Target, a peptidyl-prolyl cis-trans isomerase from a Bacteroidota bacterium: MKNITLIFLTLFIFGCSESTVKDSKEQETKKVEKPQATNDNKDHMYAIINTNKGEIKIELAYEVTPLTVANFVALAEGDMPNPYAESGVPYYDGLTFHRVMANFMIQGGDPLATGSGNPGYSFKDEFTYLKHDRPGTLSMANSGPGTNGSQFFITHKDTPWLDGKHTVFGYVVKGQDVVNLIEKGDIIGHIEIVRAGQSAEDFNAIAVFEELK

Starting binder, a 126-residue nanobody (VHH): QVQLQESGGGLVQAGGSLRLSCAASERLDSILYVGWFRQGPGKEREFAAAIMWSFGFTYYADSVKGRFTISRDNDKNTVYLQMNSLKPDDTAVYYCAADSGWLLRQILREEGMDYWGQGTQVTVSS

A model of the two together, with the target as the first chain:
Amino acid sequence: MKNITLIFLTLFIFGCSESTVKDSKEQETKKVEKPQATNDNKDHMYAIINTNKGEIKIELAYEVTPLTVANFVALAEGDMPNPYAESGVPYYDGLTFHRVMANFMIQGGDPLATGSGNPGYSFKDEFTYLKHDRPGTLSMANSGPGTNGSQFFITHKDTPWLDGKHTVFGYVVKGQDVVNLIEKGDIIGHIEIVRAGQSAEDFNAIAVFEELK
Amino acid sequence: QVQLQESGGGLVQAGGSLRLSCAASERLDSILYVGWFRQGPGKEREFAAAIMWSFGFTYYADSVKGRFTISRDNDKNTVYLQMNSLKPDDTAVYYCAADSGWLLRQILREEGMDYWGQGTQVTVSS
């Protein structure tokens, strides 16, 4: 248990394995490999949620739902002013999954761990063509129209009855098994935002949120 | 009940270094954050650095980033603060503090800390 924390600390201290956060996409590759038909030419933004049960990697839909992604990223990186965390401290670090419903979803991101907490503001829904159509859908919790704050949920299965009621802003690409193991009270250690490619790197979460809110 | 004991304070010239230690009376396995606050002359006590015990993530106030390094030794239930490139403005009483996570409403703020040490004086002369 304690040694898992040291692995997560490779983000900071000994220069082992993870020198600082890097976009793996910035490279001077002169060695042209054969063209790959996959996603190598697409920019991506990921959230890696580090939990006491393992990592959950989510692709964030930063181009489709820029307002909602901006809020999430700014909170995750400690850039959003709020009444709970010390200035510059990532908002989600140390919070829990306070509500877990079997065969439905895991919900977290409430600094009060009650379902009533918010970051000191709310913002409008951002409904798009993204749907709750698979396990590992990342979506905003709310208490009605336009009440998005900091709480989010990740589904265990498709939940189409939530379409048009909750903003979908990402999908799990790795770690659904971790999502399925999360229990009430499990901890978010940290959420790392990985920016792969120039458009993801140019995404200024605070500026985007202020423009679109 | 966790008791925290600081050591390693003292007088140092500007540009110098000190290493503070904070030893806990019992295991810290159930503690969420352990860290350091400081109170300079005539100032309010402020956050300096912390480590999330189980995960090992570290946090620093802007005023100390790049100069201070927090670390831990699980076997000794001890947290260390390596303070380099010290400035006169770093003069303060340094307090070790721990947050058990029972009060998640205040994160790395003075009001959210459950346990406090007695403090150790650091004086940086010019």
């Amino acid at each position: 248990m304690k040694n898992i924390t040291l692995i997560f600390l490779t983000l900071f201290i000994f220069g082992c394995s993870e020198s600082t956060v890097k976009d793996s996409k910035e490279q001077e590759t002169k060695k042209v490999e054969k063209p790959q038909a996959t996603n190598d030419n697409k920019d991506h933004m990921y959230a890696i949620i580090n939990t006491n049960k393992g990592e959950i990697k989510i692709e964030l839909a930063y181009e489709v739902t820029p307002l909602t992604v901006a809020n999430f990223v700014a909170l995750a990186e400690g850039d959003m002013p709020n009444p709970y965390a010390e200035s510059g401290v990532p908002y989600y670090d140390g919070l829990t999954f306070h509500r877990v419903m079997a065969n439905f979803m895991i919900q977290g991101g409430d600094p009060l761990a009650t379902g009533s907490g918010n970051p000191g503001y709310s913002f409008k829904d951002e409904f798009t063509y993204l749907k709750h159509d698979r396990p590992g859908t990342l979506s905003m919790a709310n208490s009605g129209p336009g009440t998005n704050g900091s709480q989010f949920f990740i589904t265990h299965k498709d939940t189409p009855w939530l379409d048009g009621k909750h903003t979908v802003f990402g999908y799990v690409v790795k770690g659904q098994d971790v999502v399925n193991l999360i229990e009430k009270g499990d901890i978010i250690g940290h959420i790392e935002i990985v920016r792969a490619g120039q458009s993801a790197e140019d995404f200024n979460a605070i500026a985007v949120f202020e423009e679109l809110k | 009940q966790v008791q925290l004991q600081e050591s390693g304070g003292g007088l140092v010239q500007a540009g110098g270094s000190l290493r503070l230690s904070c030893a806990a009376s019992e295991r810290l396995d159930s503690i969420l954050y352990v860290g350091w606050f400081r109170q300079g002359p005539g100032k309010e006590r402020e956050f300096a650095a912390a480590i999330m015990w189980s995960f090992g993530f570290t946090y620093y106030a802007d005023s100390v980033k790049g100069r201070f390094t927090i670390s831990r030794d699980n076997d000794k239930n001890t947290v260390y603060l390596q303070m380099n490139s010290l400035k006169p403005d770093d003069t303060a009483v340094y307090y070790c503090a721990a947050d058990s996570g029972w009060l998640l409403r205040q994160i790395l703020r003075e009001e959210g800390m459950d346990y406090w040490g007695q403090g150790t004086q650091v004086t940086v002369s010019s």

The site comprised target strand residues N50, T51, G94, L95 and I187 to H190, together with loop residues N52, P83 to E86, V89, P90, D93 and P111 to A113. At the start, the nanobody's CDR1 lay by target D93 and G94, CDR2 covered the area around G189 and reached across to P90, and CDR3 met the loops containing A85 and L112. Numbering is sequential along each chain and follows no antibody scheme.

Every structure and binding verdict here came from computation, and none from experiment. Each step altered the incumbent, the best design up to that point, and was judged against it.

## Step 1: F55I

F55I gave a much poorer predicted binder. In CDR2, the phenylalanine had rested on target T51, N52 and G189, whereas the isoleucine variant could not be placed reliably on the target. A branched aliphatic group may lack the reach and flat face that this patch suits.

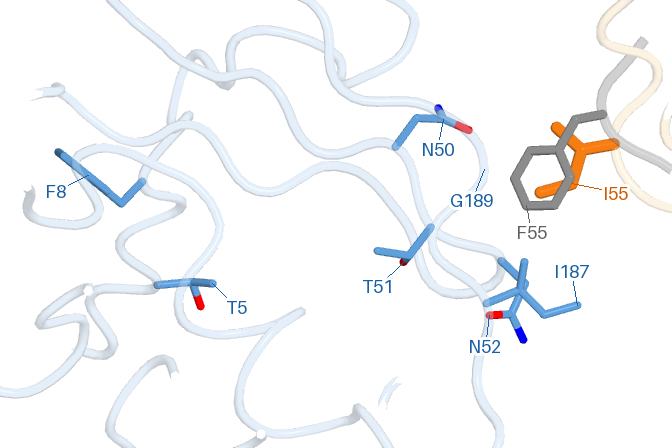
F55I near target T51, N52 and G189, with the old side chain in gray, the new one in orange and target residues in blue. Throughout, dashed lines are the polar contacts of just the one model drawn; the discussion ignores those that don't recur across predictions.

## Step 2: F55A

F55A was predicted to be severely damaging. Alanine removed the ring that had covered target T51, N52 and G189, and again no dependable binding mode emerged. A methyl group presumably left most of that surface bare, so F55 stayed.

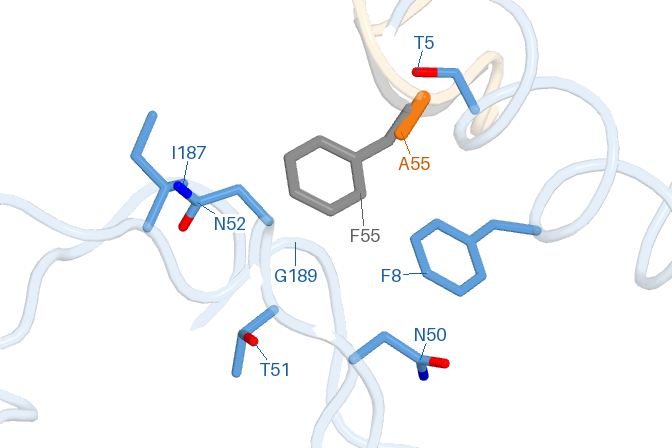
F55A laid onto the earlier design's pose, beside target T51, N52 and G189.

## Step 3: F57W

The F57W variant was expected to be a weaker binder. This second CDR2 phenylalanine had lain against target N50, G189 and H190. With tryptophan the docking was uncertain, so its contacts could not be trusted. The larger ring system may have fitted poorly, and the incumbent was unchanged.

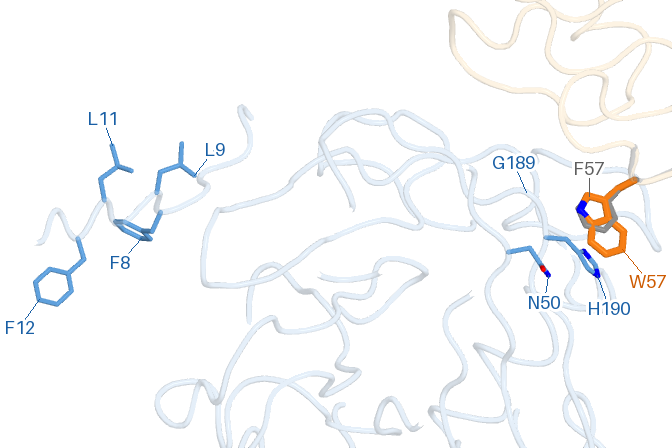
F57W with target N50, G189 and H190.

## Step 4: Q106Y

Q106Y was predicted to be advantageous and became the incumbent. The CDR3 glutamine had only grazed target P83 and Y84, while tyrosine settled against Y84. The nanobody shifted, and its R109 gained contact with target A85. Offering more nonpolar surface to the target's aromatic ring plausibly contributed.

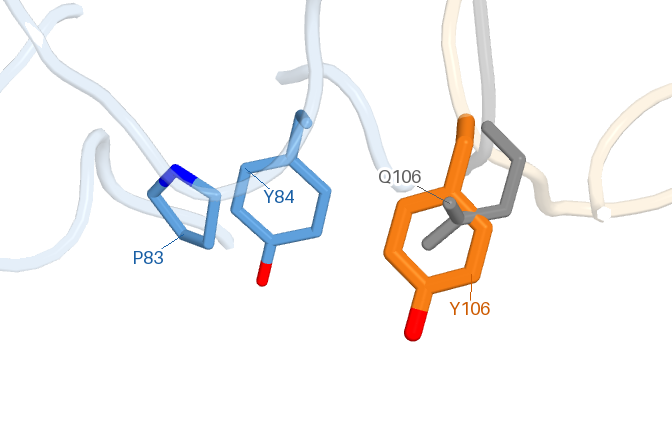
Q106Y beside target P83 and Y84.

## Step 5: Y33N

With Y33N, the design was expected to be a far weaker binder. The CDR1 tyrosine had hydrogen-bonded to the backbone of target D93, but asparagine kept no consistent contact. Although it can also form hydrogen bonds, it was probably too short to span the gap. The pose moved and binder R105 met target Y84, which evidently did not compensate.

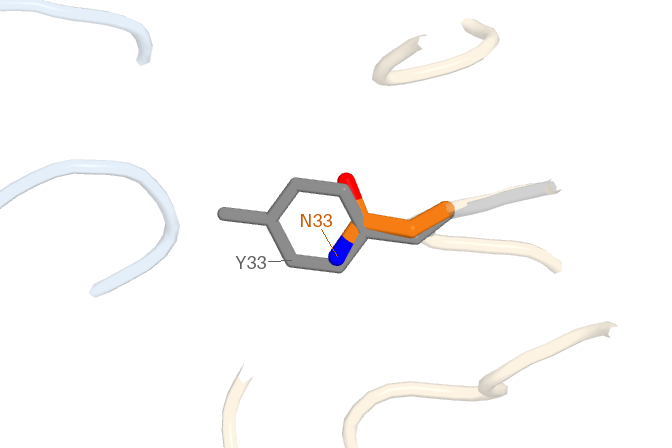
Y33N, with the old binder laid onto the new pose and no target residue near enough to draw.

## Step 6: Y106N

Y106N was predicted to be very harmful. Side-chain packing on target Y84 gave way to a hydrogen bond between the two backbones. Binder L104 picked up target L95, and binder R109 gained a hydrogen bond to the P83 backbone and a salt bridge with E86. However, R109 lost its packing on target A85, and framework residue F47 came off target E86. The new polar links apparently could not replace the lost packing, and Y106 was retained.

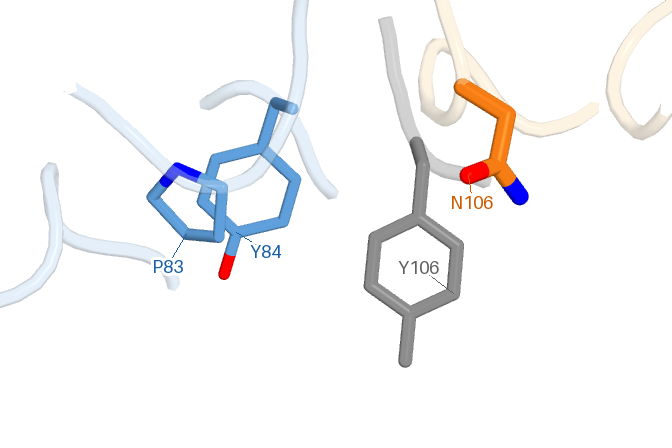
Y106N beside target P83 and Y84.

## Step 7: F55D + L104R + R109L

F55D + L104R + R109L produced a much poorer predicted binder. In the incumbent, F55 had covered target T51, N52, I187 and G189. In CDR3, L104 had brushed target L112 and A113, and R109 had leaned on A85 and E86. The variant had no credible docked arrangement. Losing the F55 ring was a likely contributor, given steps 1 and 2, but the three effects could not be separated.

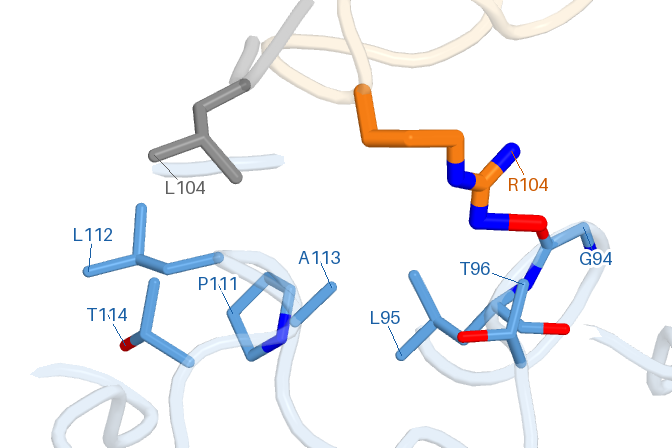
L104R, one of this step's substitutions, near target P111, L112 and A113.

## Step 8: L104N

L104N alone was predicted to be helpful and was carried forward. Leucine had skimmed target L112 and A113, and asparagine made similarly faint contact with P111. These contacts did not explain the gain. One possibility is that a small polar residue suited the edge of the interface better than a poorly buried hydrophobic one.

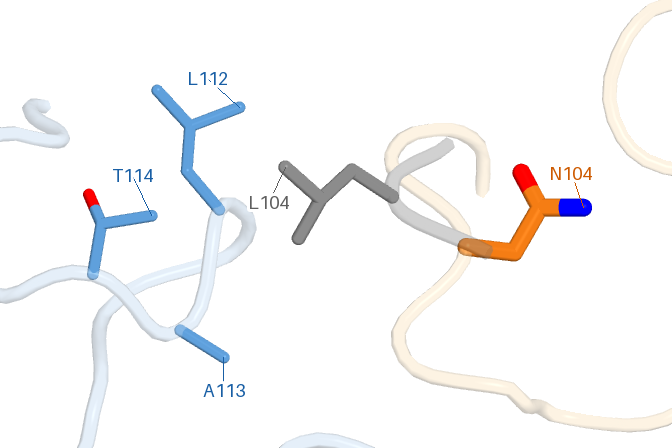
L104N near target L112, A113 and T114.

## Step 9: R105Y

R105Y was expected to make a much weaker binder. Both arginine and tyrosine rested on target L112, so the contacts left the drop unexplained. The positive charge or flexibility of this CDR3 arginine may have mattered, and it was kept.

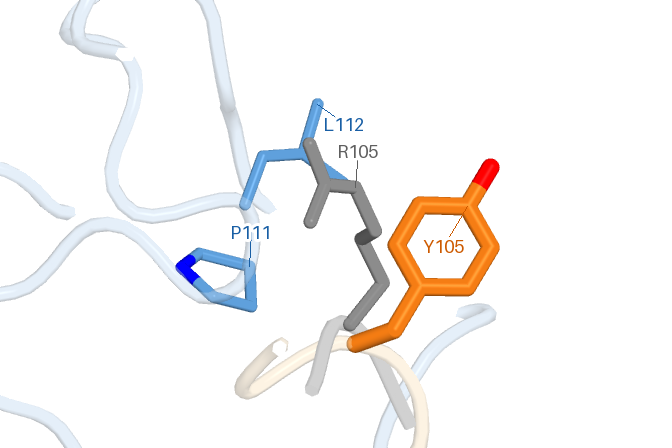
R105Y by target P111 and L112, with the old binder laid onto the new pose.

## Step 10: F55L + N104Q + R109F

Together, F55L + N104Q + R109F were predicted to be highly damaging. Leucine kept only target N52 from the patch that F55 had covered. Q104 loosely skirted target G94 to T96 and D110 to A113, where N104 had only grazed P111. F109 lay on target Y84, A85 and E86, but lacked the hydrogen bond that R109 made to the P83 backbone in the incumbent. The pose changed, and binder Y106 left target Y84. The reduced coverage at position 55 fitted the earlier results, though no single substitution could be blamed.

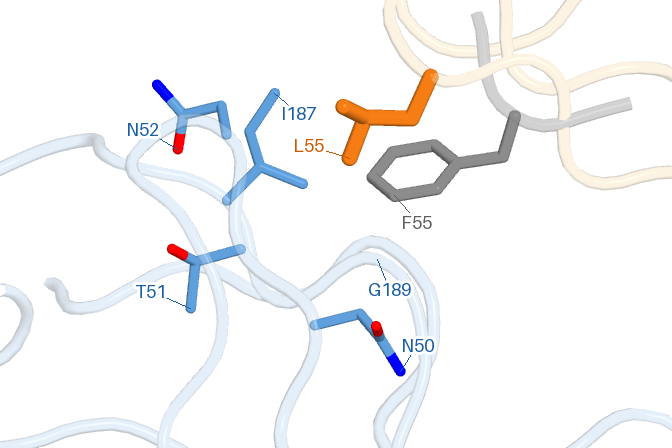
F55L, one of this step's substitutions, with target T51, N52, I187 and G189.

## Step 11: L108F

L108F made a far poorer predicted binder. Phenylalanine still contacted target V89, as the CDR3 leucine had, but the nanobody was displaced. Binder I107 lost its backbone hydrogen bond to target E86, binder F47 lost its packing on E86, and binder R109 came off target A85. The bulkier ring probably pushed the binder out of register with this loop. As in step 6, a new salt bridge from R109 to target E86 did not rescue the design.

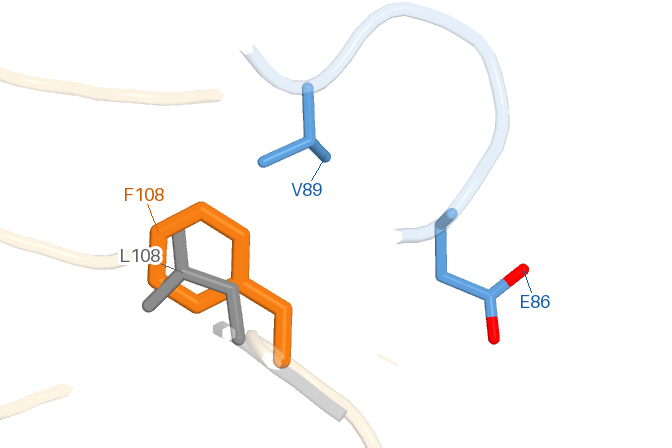
L108F beside target E86 and V89.

## Step 12: I107T

I107T was expected to give a stronger binder, and it joined the incumbent. Like isoleucine, threonine rested on target A85 and made backbone hydrogen bonds with Y84 and E86. The unchanged contacts offered no explanation. Threonine keeps the beta branch while being smaller and more polar, which may suit a CDR3 position that binds largely through its main chain.

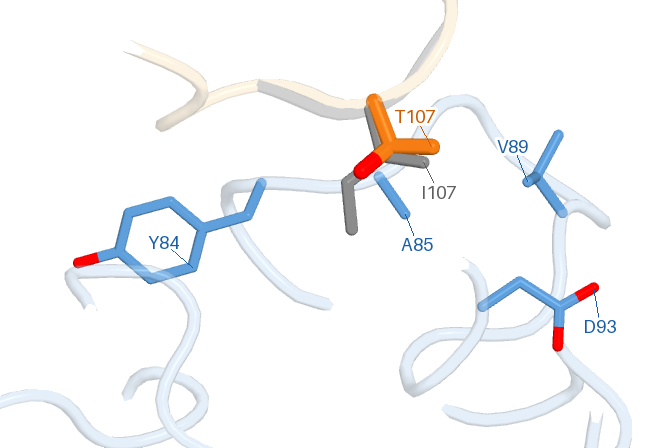
I107T near target Y84, A85, V89 and D93, with the old binder laid onto the new pose.

## Step 13: L32F

L32F was predicted to be strongly harmful. The CDR1 leucine had sat on target G94, whereas phenylalanine contacted I187 instead and the pose shifted. Glycine has no side chain and allows a close approach to the backbone, a fit that leucine seemed to make better than the ring.

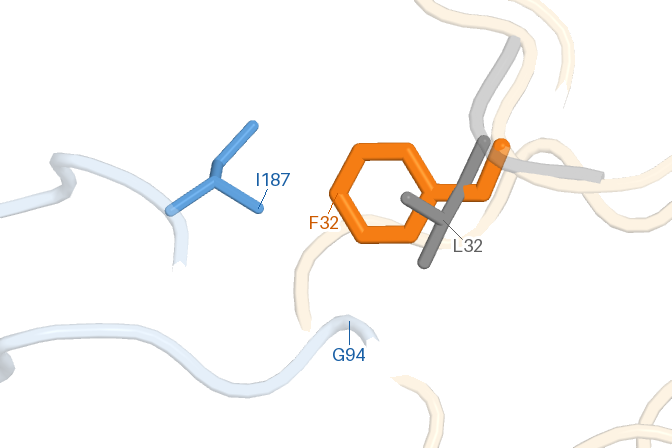
L32F with target G94 and I187.

## Step 14: S100E + W102G + Y106L

S100E + W102G + Y106L yielded a better predicted binder, and all three CDR3 substitutions were adopted. Positions 100 and 102 had no persistent target contact before or after. L106 lay against target Y84 as tyrosine had, suggesting that nonpolar bulk sufficed there without an aromatic ring. Binder N104 and R105 both gained backbone hydrogen bonds with target P111, and R105 left L112 and gained packing on L95. Glycine may have let CDR3 adjust its shape, but no substitution was tested alone, so the credit belonged to the set.

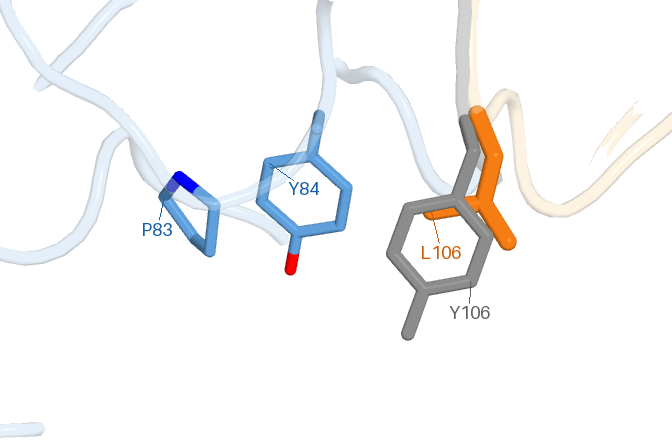
Y106L, one of this step's substitutions, beside target P83 and Y84.

## Step 15: L32Y

The L32Y design was expected to be a weaker binder. Like phenylalanine, tyrosine traded target G94 for I187. In CDR2, M52 also lost its packing on target D93, and Y59 lost target V89. An aromatic ring here again seemed to disturb the seating of the nanobody, so leucine remained.

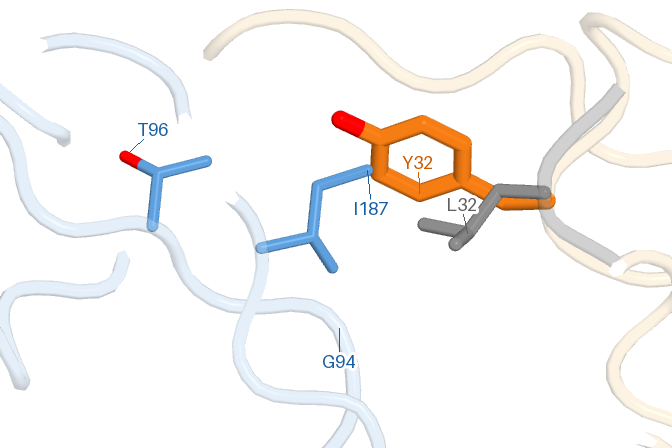
L32Y near target G94, T96 and I187.

## Step 16: L32E

L32E was predicted to be very damaging and was not kept. Glutamate made only glancing contact with target G94, while binder Y59 lost target V89 and binder R105 lost its packing on target P111. A carboxylate is costly to bury and might also have been repelled by target D93. Taken with the aromatic variants, this suggested that the position needed both moderate size and nonpolar character.

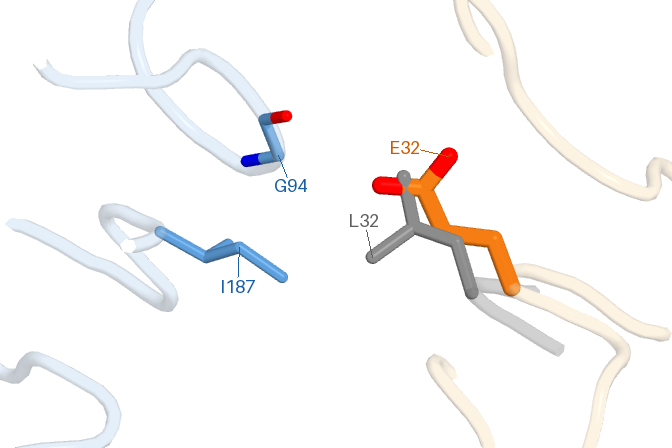
L32E with target G94 and I187.

## The resulting design

The overall best was the design from step 14: QVQLQESGGGLVQAGGSLRLSCAASERLDSILYVGWFRQGPGKEREFAAAIMWSFGFTYYADSVKGRFTISRDNDKNTVYLQMNSLKPDDTAVYYCAADEGGLNRLTLREEGMDYWGQGTQVTVSS

It differed from the start by S100E + W102G + L104N + Q106L + I107T, all in CDR3. It was expected to be a much stronger binder than the starting nanobody, and its interface was modelled with confidence.

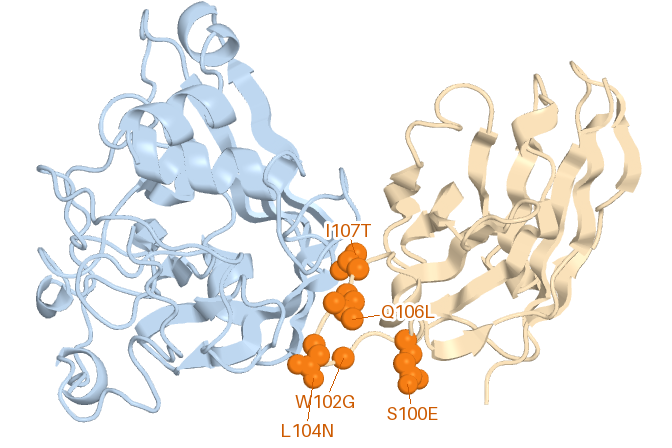
The whole final complex, with the target in pale blue, the binder in pale orange and the side chains that differ from the start as orange spheres.

## What this target wants

The predictions favored phenylalanine at two CDR2 positions, with F55 over target T51, N52, I187 and G189, and F57 over N50, G189 and H190. In CDR1, they favored the medium-sized, nonpolar L32 on target G94 and the long reach of Y33 to the D93 backbone. Binder M52 on target D93 and G189, Y59 on V89, P90 and D93, and F47 on E86 also carried the interface, but were never varied.

In CDR3, the preferred arrangement paired the backbones of N104 and R105 with target P111, and that of T107 with Y84 and E86. Small polar side chains did well at binder positions 104 and 107, as did leucine or tyrosine at 106 against target Y84, and leucine at 108 against V89. Binder R109 held target P83, A85 and E86, although its replacements were tested only in combinations.

The predictions argued against removing the ring at binder position 55, using larger aromatics at 32, 57 or 108, or placing glutamate at 32, asparagine at 33 or 106, or tyrosine at 105. A new salt bridge to target E86 did not make up for lost packing along that loop.